# Side chains at the interface of a nanobody and a DUF6950 protein

The target, a DUF6950 domain-containing protein from Rhodobacterales: MTRKTLGWQNRLTAYLAASATAPFRPGTLDCATFAAGAVEAMTGVDLAAEWRGRYRTLEAGRAMLAEAGFADQVDLVASLLTEVPPSMAHAGDVAVVEEGETVGLGIVQGEMIYVVTPAAGFGLVPRDRMVRAFSV

The starting binder, a 119-residue nanobody: EVQLVESGGGVVQPGGSLRLSCAASGFSIGYQRLYWYRQAAGIERELIASIWTFDYINYVDSVKGRFTISRDNSENTMYLQMNSLRAEDTGLYYCAAEEFRYSGNEFYWGQGTLVTVSS

The site combines a helical stretch of the target, including L16, A17, A20 and T21, with strands and loops spanning V97 to T102 and E111 to P126. Nanobody numbering is sequential along the chain. All structures and binding effects here come from computation, with nothing measured. Each variant is made from and compared with the best design so far, called the parent.

## Variant 1

Q: The binder's W52, in CDR2, rests against target A20 and F122. Would W52I strengthen the grip?

A: No, the predicted grip weakens, and the parent stays. The variant has no reliable pose, but isoleucine probably covers less of this nonpolar patch than the broad indole ring.

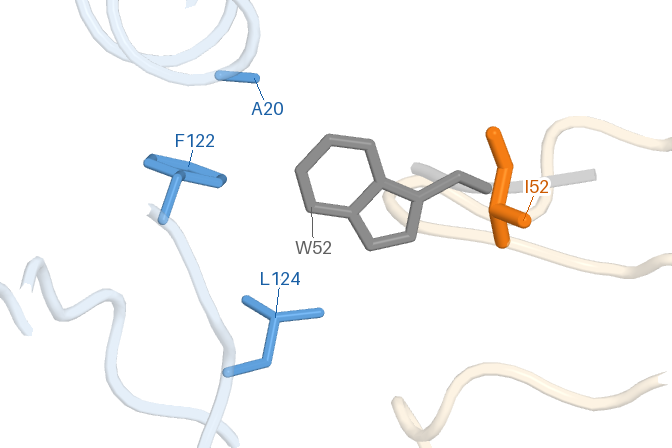
W52I beside target A20, F122 and L124, with the old side chain gray, the new one orange and target residues blue. These views use one predicted model apiece and draw its polar contacts as dashes; the description keeps to bonds found in a majority of the models.

## Variant 2

Q: F54 in CDR2 touches target L16, A17, A20, Y114 and F122. Is F54I a good or bad idea for binding?

A: A bad idea, as predicted binding drops. The new contacts are uncertain. Isoleucine keeps the hydrophobic character but may lack the reach to bridge helix and strands.

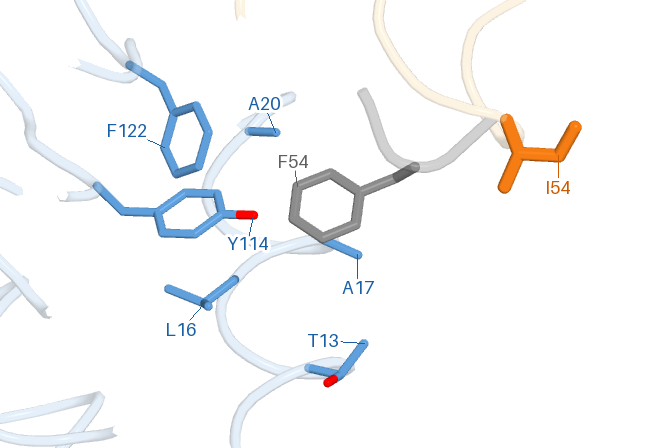
F54I laid onto the parent's pose, near target L16, Y114 and F122.

## Variant 3

Q: S103 in CDR3 only grazes target E99 and A119. Should S103F be avoided?

A: Yes, binding is expected to drop. No dependable pose emerges, though a bulky nonpolar ring may be hard to accommodate beside the charged E99.

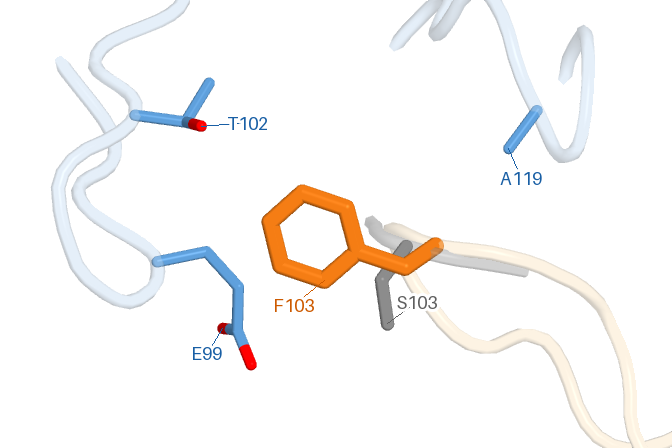
S103F near target E99, T102 and A119.

## Variant 4

Q: The binder's F54 lies between the target's helix and its Y114 and F122. Is binding enhanced by F54L?

A: No, predicted binding is diminished. Leucine's contacts cannot be assigned, but a second loss with a differently branched side chain suggests that the flat ring matters.

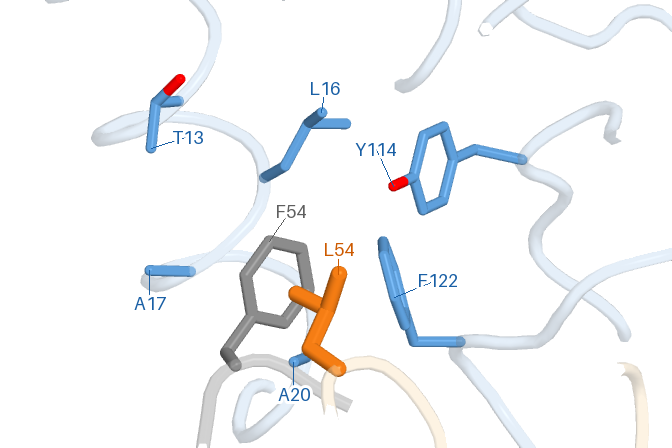
F54L among target L16, A17, A20, Y114 and F122.

## Variant 5

Q: Y56 in CDR2 hydrogen-bonds to the backbone of target A17 and touches T21, while binder S103 brushes target E99 and A119. Does Y56R/S103N do anything to binding?

A: Yes, it weakens modelled binding. Arginine trades a ring for a flexible, charged chain, and asparagine enlarges a small polar residue. The pose is uncertain, and neither replacement can be blamed alone.

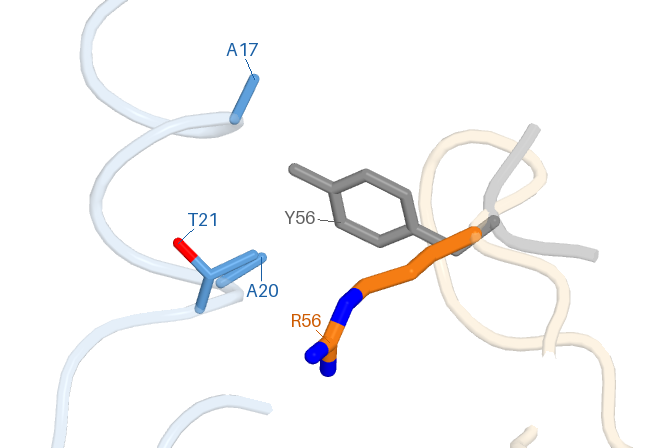
Y56R near target A17, A20 and T21.

## Variant 6

Q: N105 in CDR3 makes only glancing contact with target A120. Would N105D tighten the binder's hold?

A: No, the computed hold loosens. Aspartate adds a negative charge with little change in shape. With no trustworthy pose, the contacts do not explain the loss.

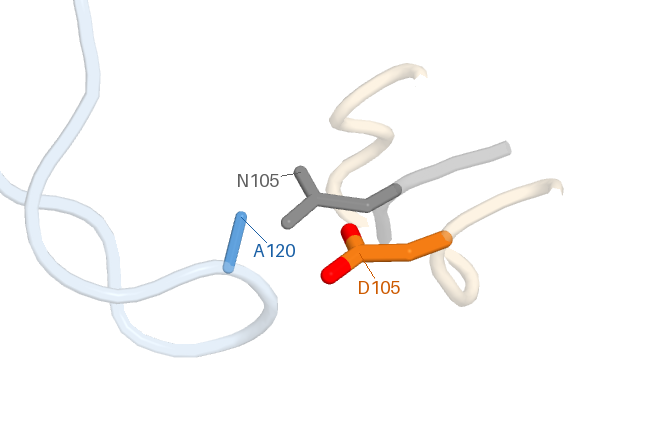
N105D laid onto the parent's pose, beside target A120.

## Variant 7

Q: The binder's W52 covers target A20 and F122. Is W52P a good or bad idea?

A: A bad idea, since predicted binding falls. The variant cannot be placed reliably. As with isoleucine, losing the indole is a likely cost, and proline may also distort the CDR2 backbone.

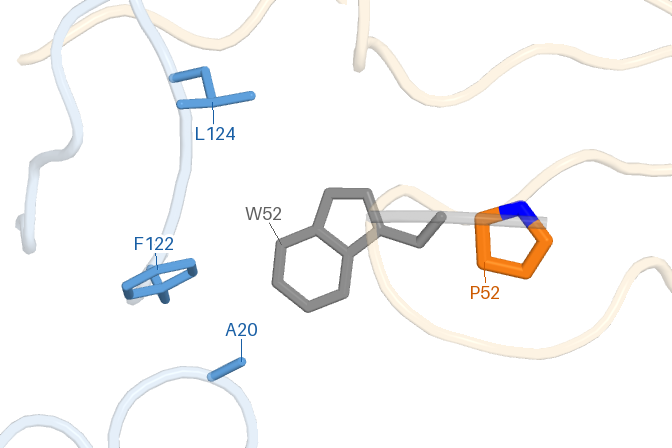
W52P near target A20, F122 and L124.

## Variant 8

Q: The binder's F54 reaches target L16, A17, A20, Y114 and F122. Should F54V be avoided?

A: Yes, modelled binding drops, and the pose is unresolved. Valine, leucine and isoleucine all fall short, suggesting that hydrophobicity alone cannot replace phenylalanine's size and shape.

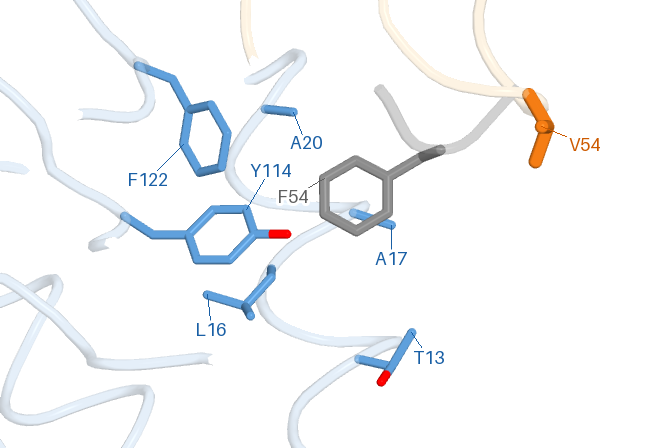
F54V laid onto the parent's pose, near target L16, Y114 and F122.

## Variant 9

Q: F100 in CDR3 nestles against target V115, T117, A120, F122, G123 and V125. Is binding enhanced by F100T?

A: No, it is predicted to diminish. The new contacts are unclear, but threonine is probably too small and polar for this largely nonpolar surface.

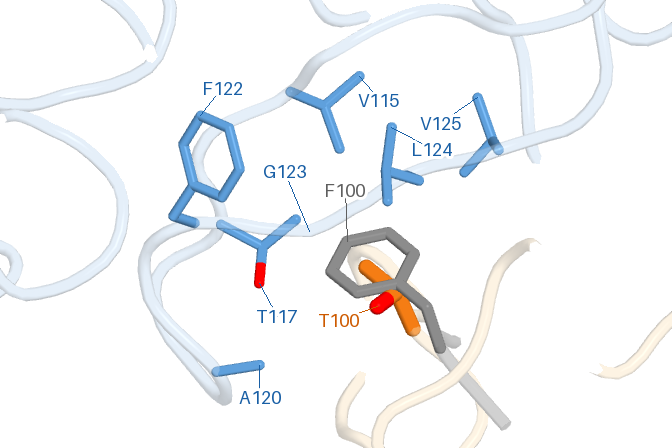
F100T among target V115, T117, F122 and V125.

## Variant 10

Q: Binder F100 sits on the patch around target F122, while G104 in CDR3 skims target A119 and A120. Does F100Y/G104R affect binding at all?

A: Yes, it greatly weakens predicted binding, leaving no convincing pose. The tyrosine hydroxyl may be buried without a partner, or arginine may crowd a turn suited to glycine. Their effects cannot be separated.

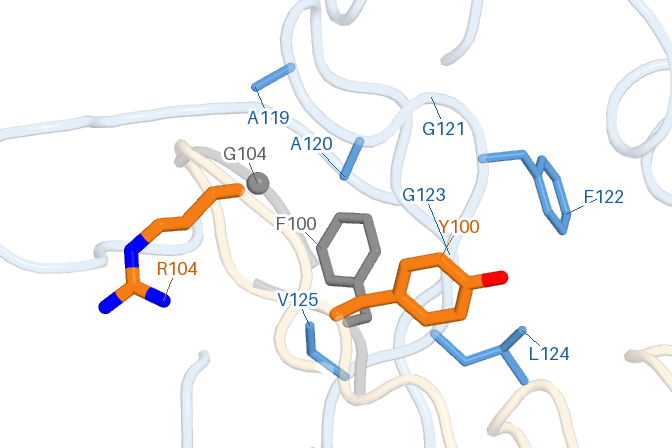
F100Y/G104R laid onto the parent's pose, along target A119 to V125.

## Variant 11

Q: R33 in CDR1 lightly touches target A20 and F122, and R101 in CDR3 just reaches target E99 and A120. Would R33I/R101N strengthen the grip?

A: No, the expected grip is weaker, so the starting design remains the parent. Two positive charges disappear together, but the faint old contacts and uncertain new pose give no clear explanation.

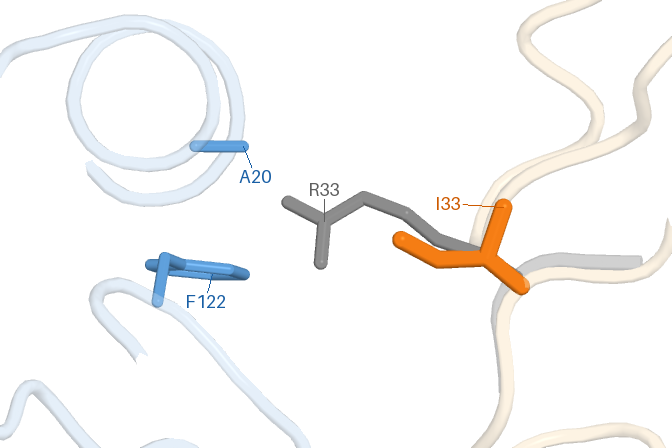
R33I laid onto the parent's pose, near target A20 and F122.

## Variant 12

Q: Y102 in CDR3 touches target E99, T102 and T117, and its backbone hydrogen-bonds to E99. Is Y102L a good or bad idea?

A: A good idea: predicted affinity rises, and this becomes the parent. Leucine keeps those contacts, also reaches target V97 and E98, and adds a backbone hydrogen bond to T117. Binder R33 gains a hydrogen bond to the backbone of target F122. The smaller side chain may let CDR3 settle closer to the strands.

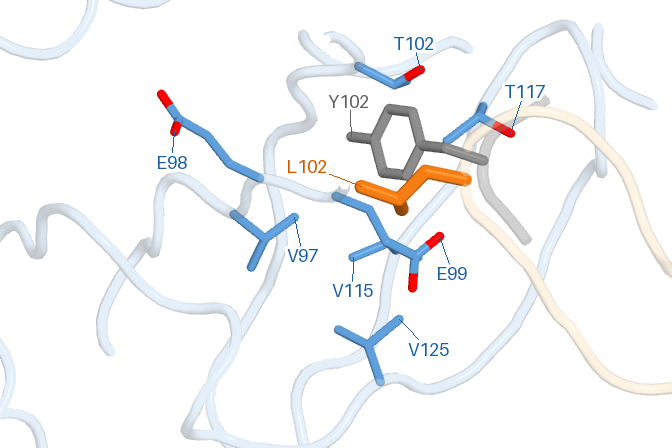
Y102L among target V97, E98, E99, T102 and T117.

## Variant 13

Q: Binder Y56 bonds to the backbone of target A17 and touches T21, while binder F100 meets target V115, A120, F122, G123 and V125. Should Y56I/F100V be avoided?

A: Yes, computed binding drops, and the parent stays. I56 only grazes target A20 and T21, and V100 keeps just A120 and G123. Binder L102 loses target T117, binder Y31 shifts from target L124 to P126, and binder W52 gains target G123. Thinner packing under CDR3 is a plausible cause, though this pair alone cannot show it.

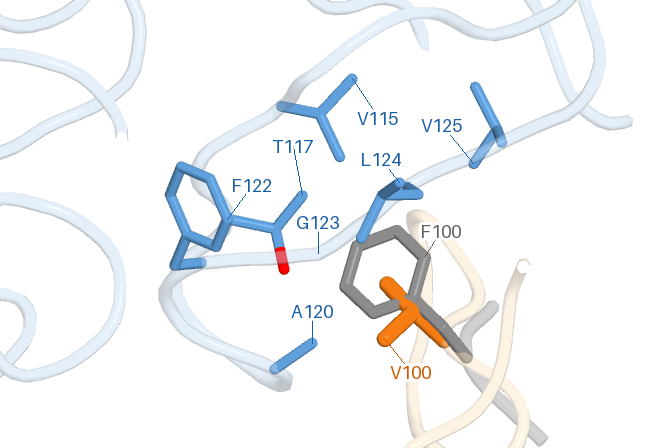
F100V near target V115, A120, F122, G123 and V125.

## Variant 14

Q: The parent's Y56 still bonds to the backbone of target A17 and leans on T21. Is binding enhanced by Y56I alone?

A: No, predicted binding is essentially unaltered, and the parent is kept. I56 touches T21 without the hydrogen bond, which therefore seems dispensable. This points to F100V, alone or through the pairing, as the cost in variant 13.

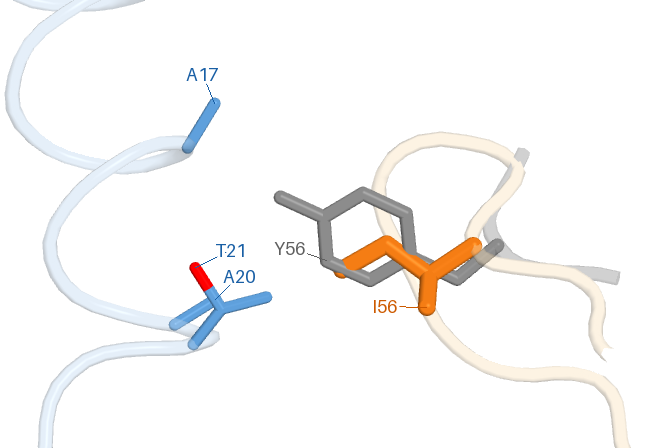
Y56I near target A17, A20 and T21.

## Variant 15

Q: G30 in CDR1 has no lasting contact with the target. Does G30I do anything to binding?

A: Yes, it strengthens modelled binding and is carried forward with Y102L. I30 meets target M112, and neighbouring binder Y31 gains target V125 and P126, although binder R33 loses its hydrogen bond. The added side chain probably extends the hydrophobic interface onto the methionine.

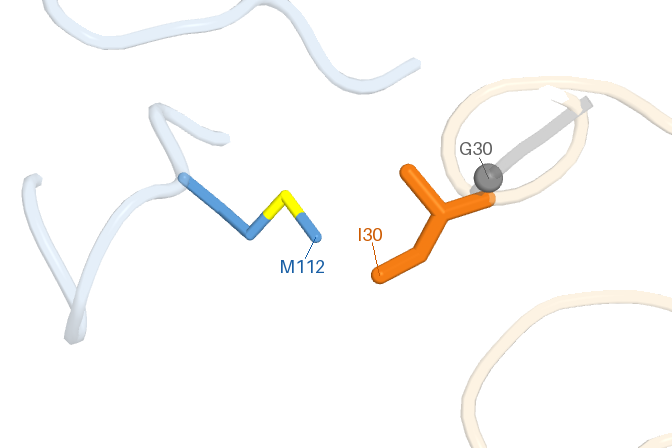
G30I beside target M112.

## Variant 16

Q: Y31 in CDR1 lies across target M112, L124, V125 and P126. Would Y31W strengthen the grip?

A: No, the predicted grip weakens, so tyrosine stays. W31 keeps only M112 and L124. Binder I30 loses target M112 and binder T53 loses target L124, though binder R33 regains its hydrogen bond. The larger ring may push its neighbours out of place.

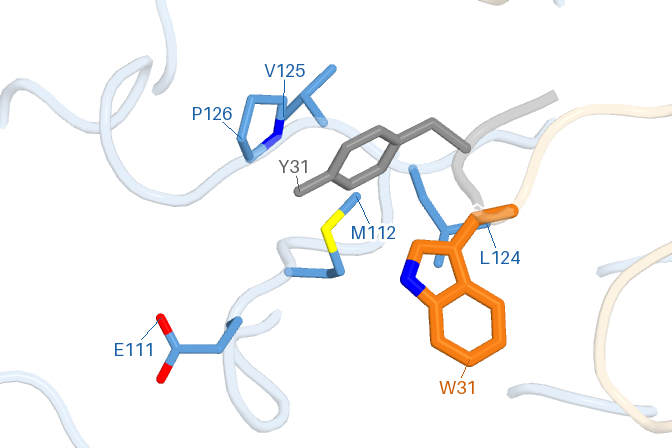
Y31W near target M112, L124, V125 and P126.

## Variant 17

Q: Binder L102 contacts target V97, E98, E99, T102, V115 and T117, with backbone hydrogen bonds to E99 and T117. Is L102E a good or bad idea?

A: A bad idea: predicted binding drops sharply, and leucine stays. No reliable pose is found. Glutamate would likely bring negative charge into a partly nonpolar spot beside the acidic E98 and E99.

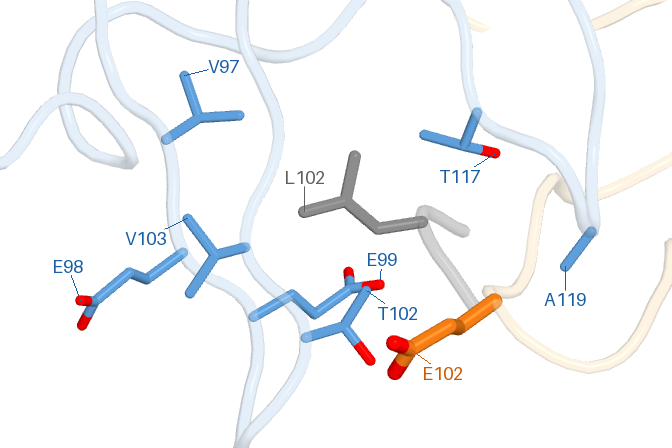
L102E laid onto the parent's pose, near target V97, E98, E99 and T117.

## Variant 18

Q: Binder Y56 now touches target A17, A20 and T21 and bonds to the A17 backbone, while its CDR2 neighbour I57 makes no persistent contact. Should Y56I/I57T be avoided?

A: No, it boosts predicted binding, and both replacements are kept. I56 touches T21, and T57 has no stable target contact. Binder R33 and W52 gain hydrogen bonds to the backbones of target F122 and A20 respectively, while binder F54 loses contact with both. Y56I was neutral in an earlier parent, so threonine may help reseat CDR2, but I57T is never tested alone.

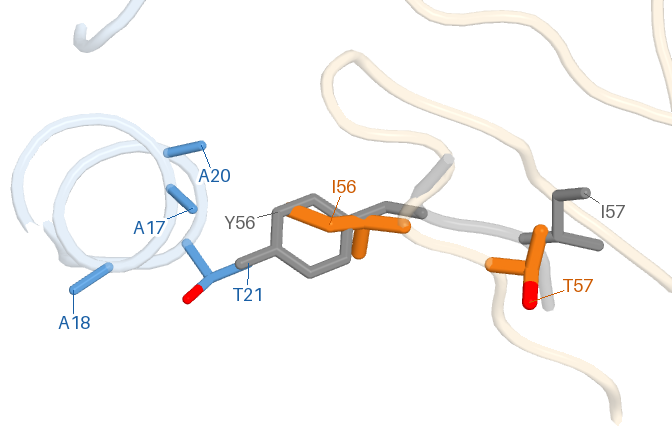
Y56I/I57T near target A17, A18, A20 and T21.

## What this target wants from a binder

The best design overall: EVQLVESGGGVVQPGGSLRLSCAASGFSIIYQRLYWYRQAAGIERELIASIWTFDITNYVDSVKGRFTISRDNSENTMYLQMNSLRAEDTGLYYCAAEEFRLSGNEFYWGQGTLVTVSS

It carries G30I/Y56I/I57T/Y102L and is predicted to bind far better than the start, with moderate confidence in the modelled interface.

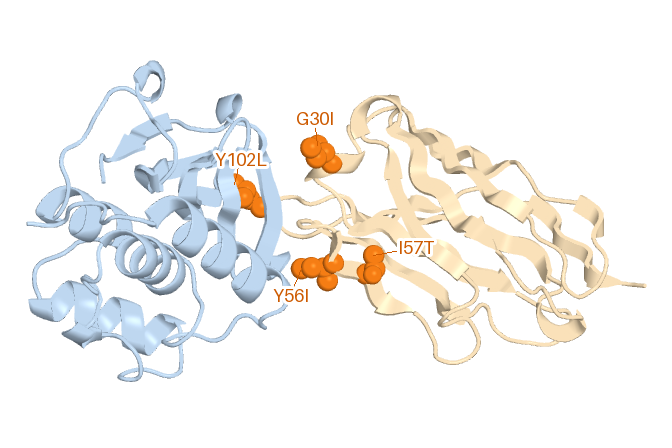
The final complex, with the target pale blue, the binder pale orange and side chains that differ from the start as orange spheres.

The predictions favor an aromatic core on the binder: W52 against target A20 and F122, F54 between the helix and target Y114, and F100 on the strand surface around target V115 and V125. Around this core, they favor well-fitted hydrophobic packing. Binder I30 meets target M112, binder Y31 extends along target L124 to P126, and binder L102 sits beside target V97 while its backbone bonds to target E99 and T117. Binder position 56 accepts tyrosine or isoleucine, with I56 and T57 the best pairing tried.

The predictions argue against smaller, nonaromatic residues at binder positions 52, 54 and 100, tryptophan at 31, phenylalanine at 103, and acidic residues at 105 and especially 102. They also favor leaving the binder's R33, R101 and G104 alone, although that evidence comes only from paired replacements.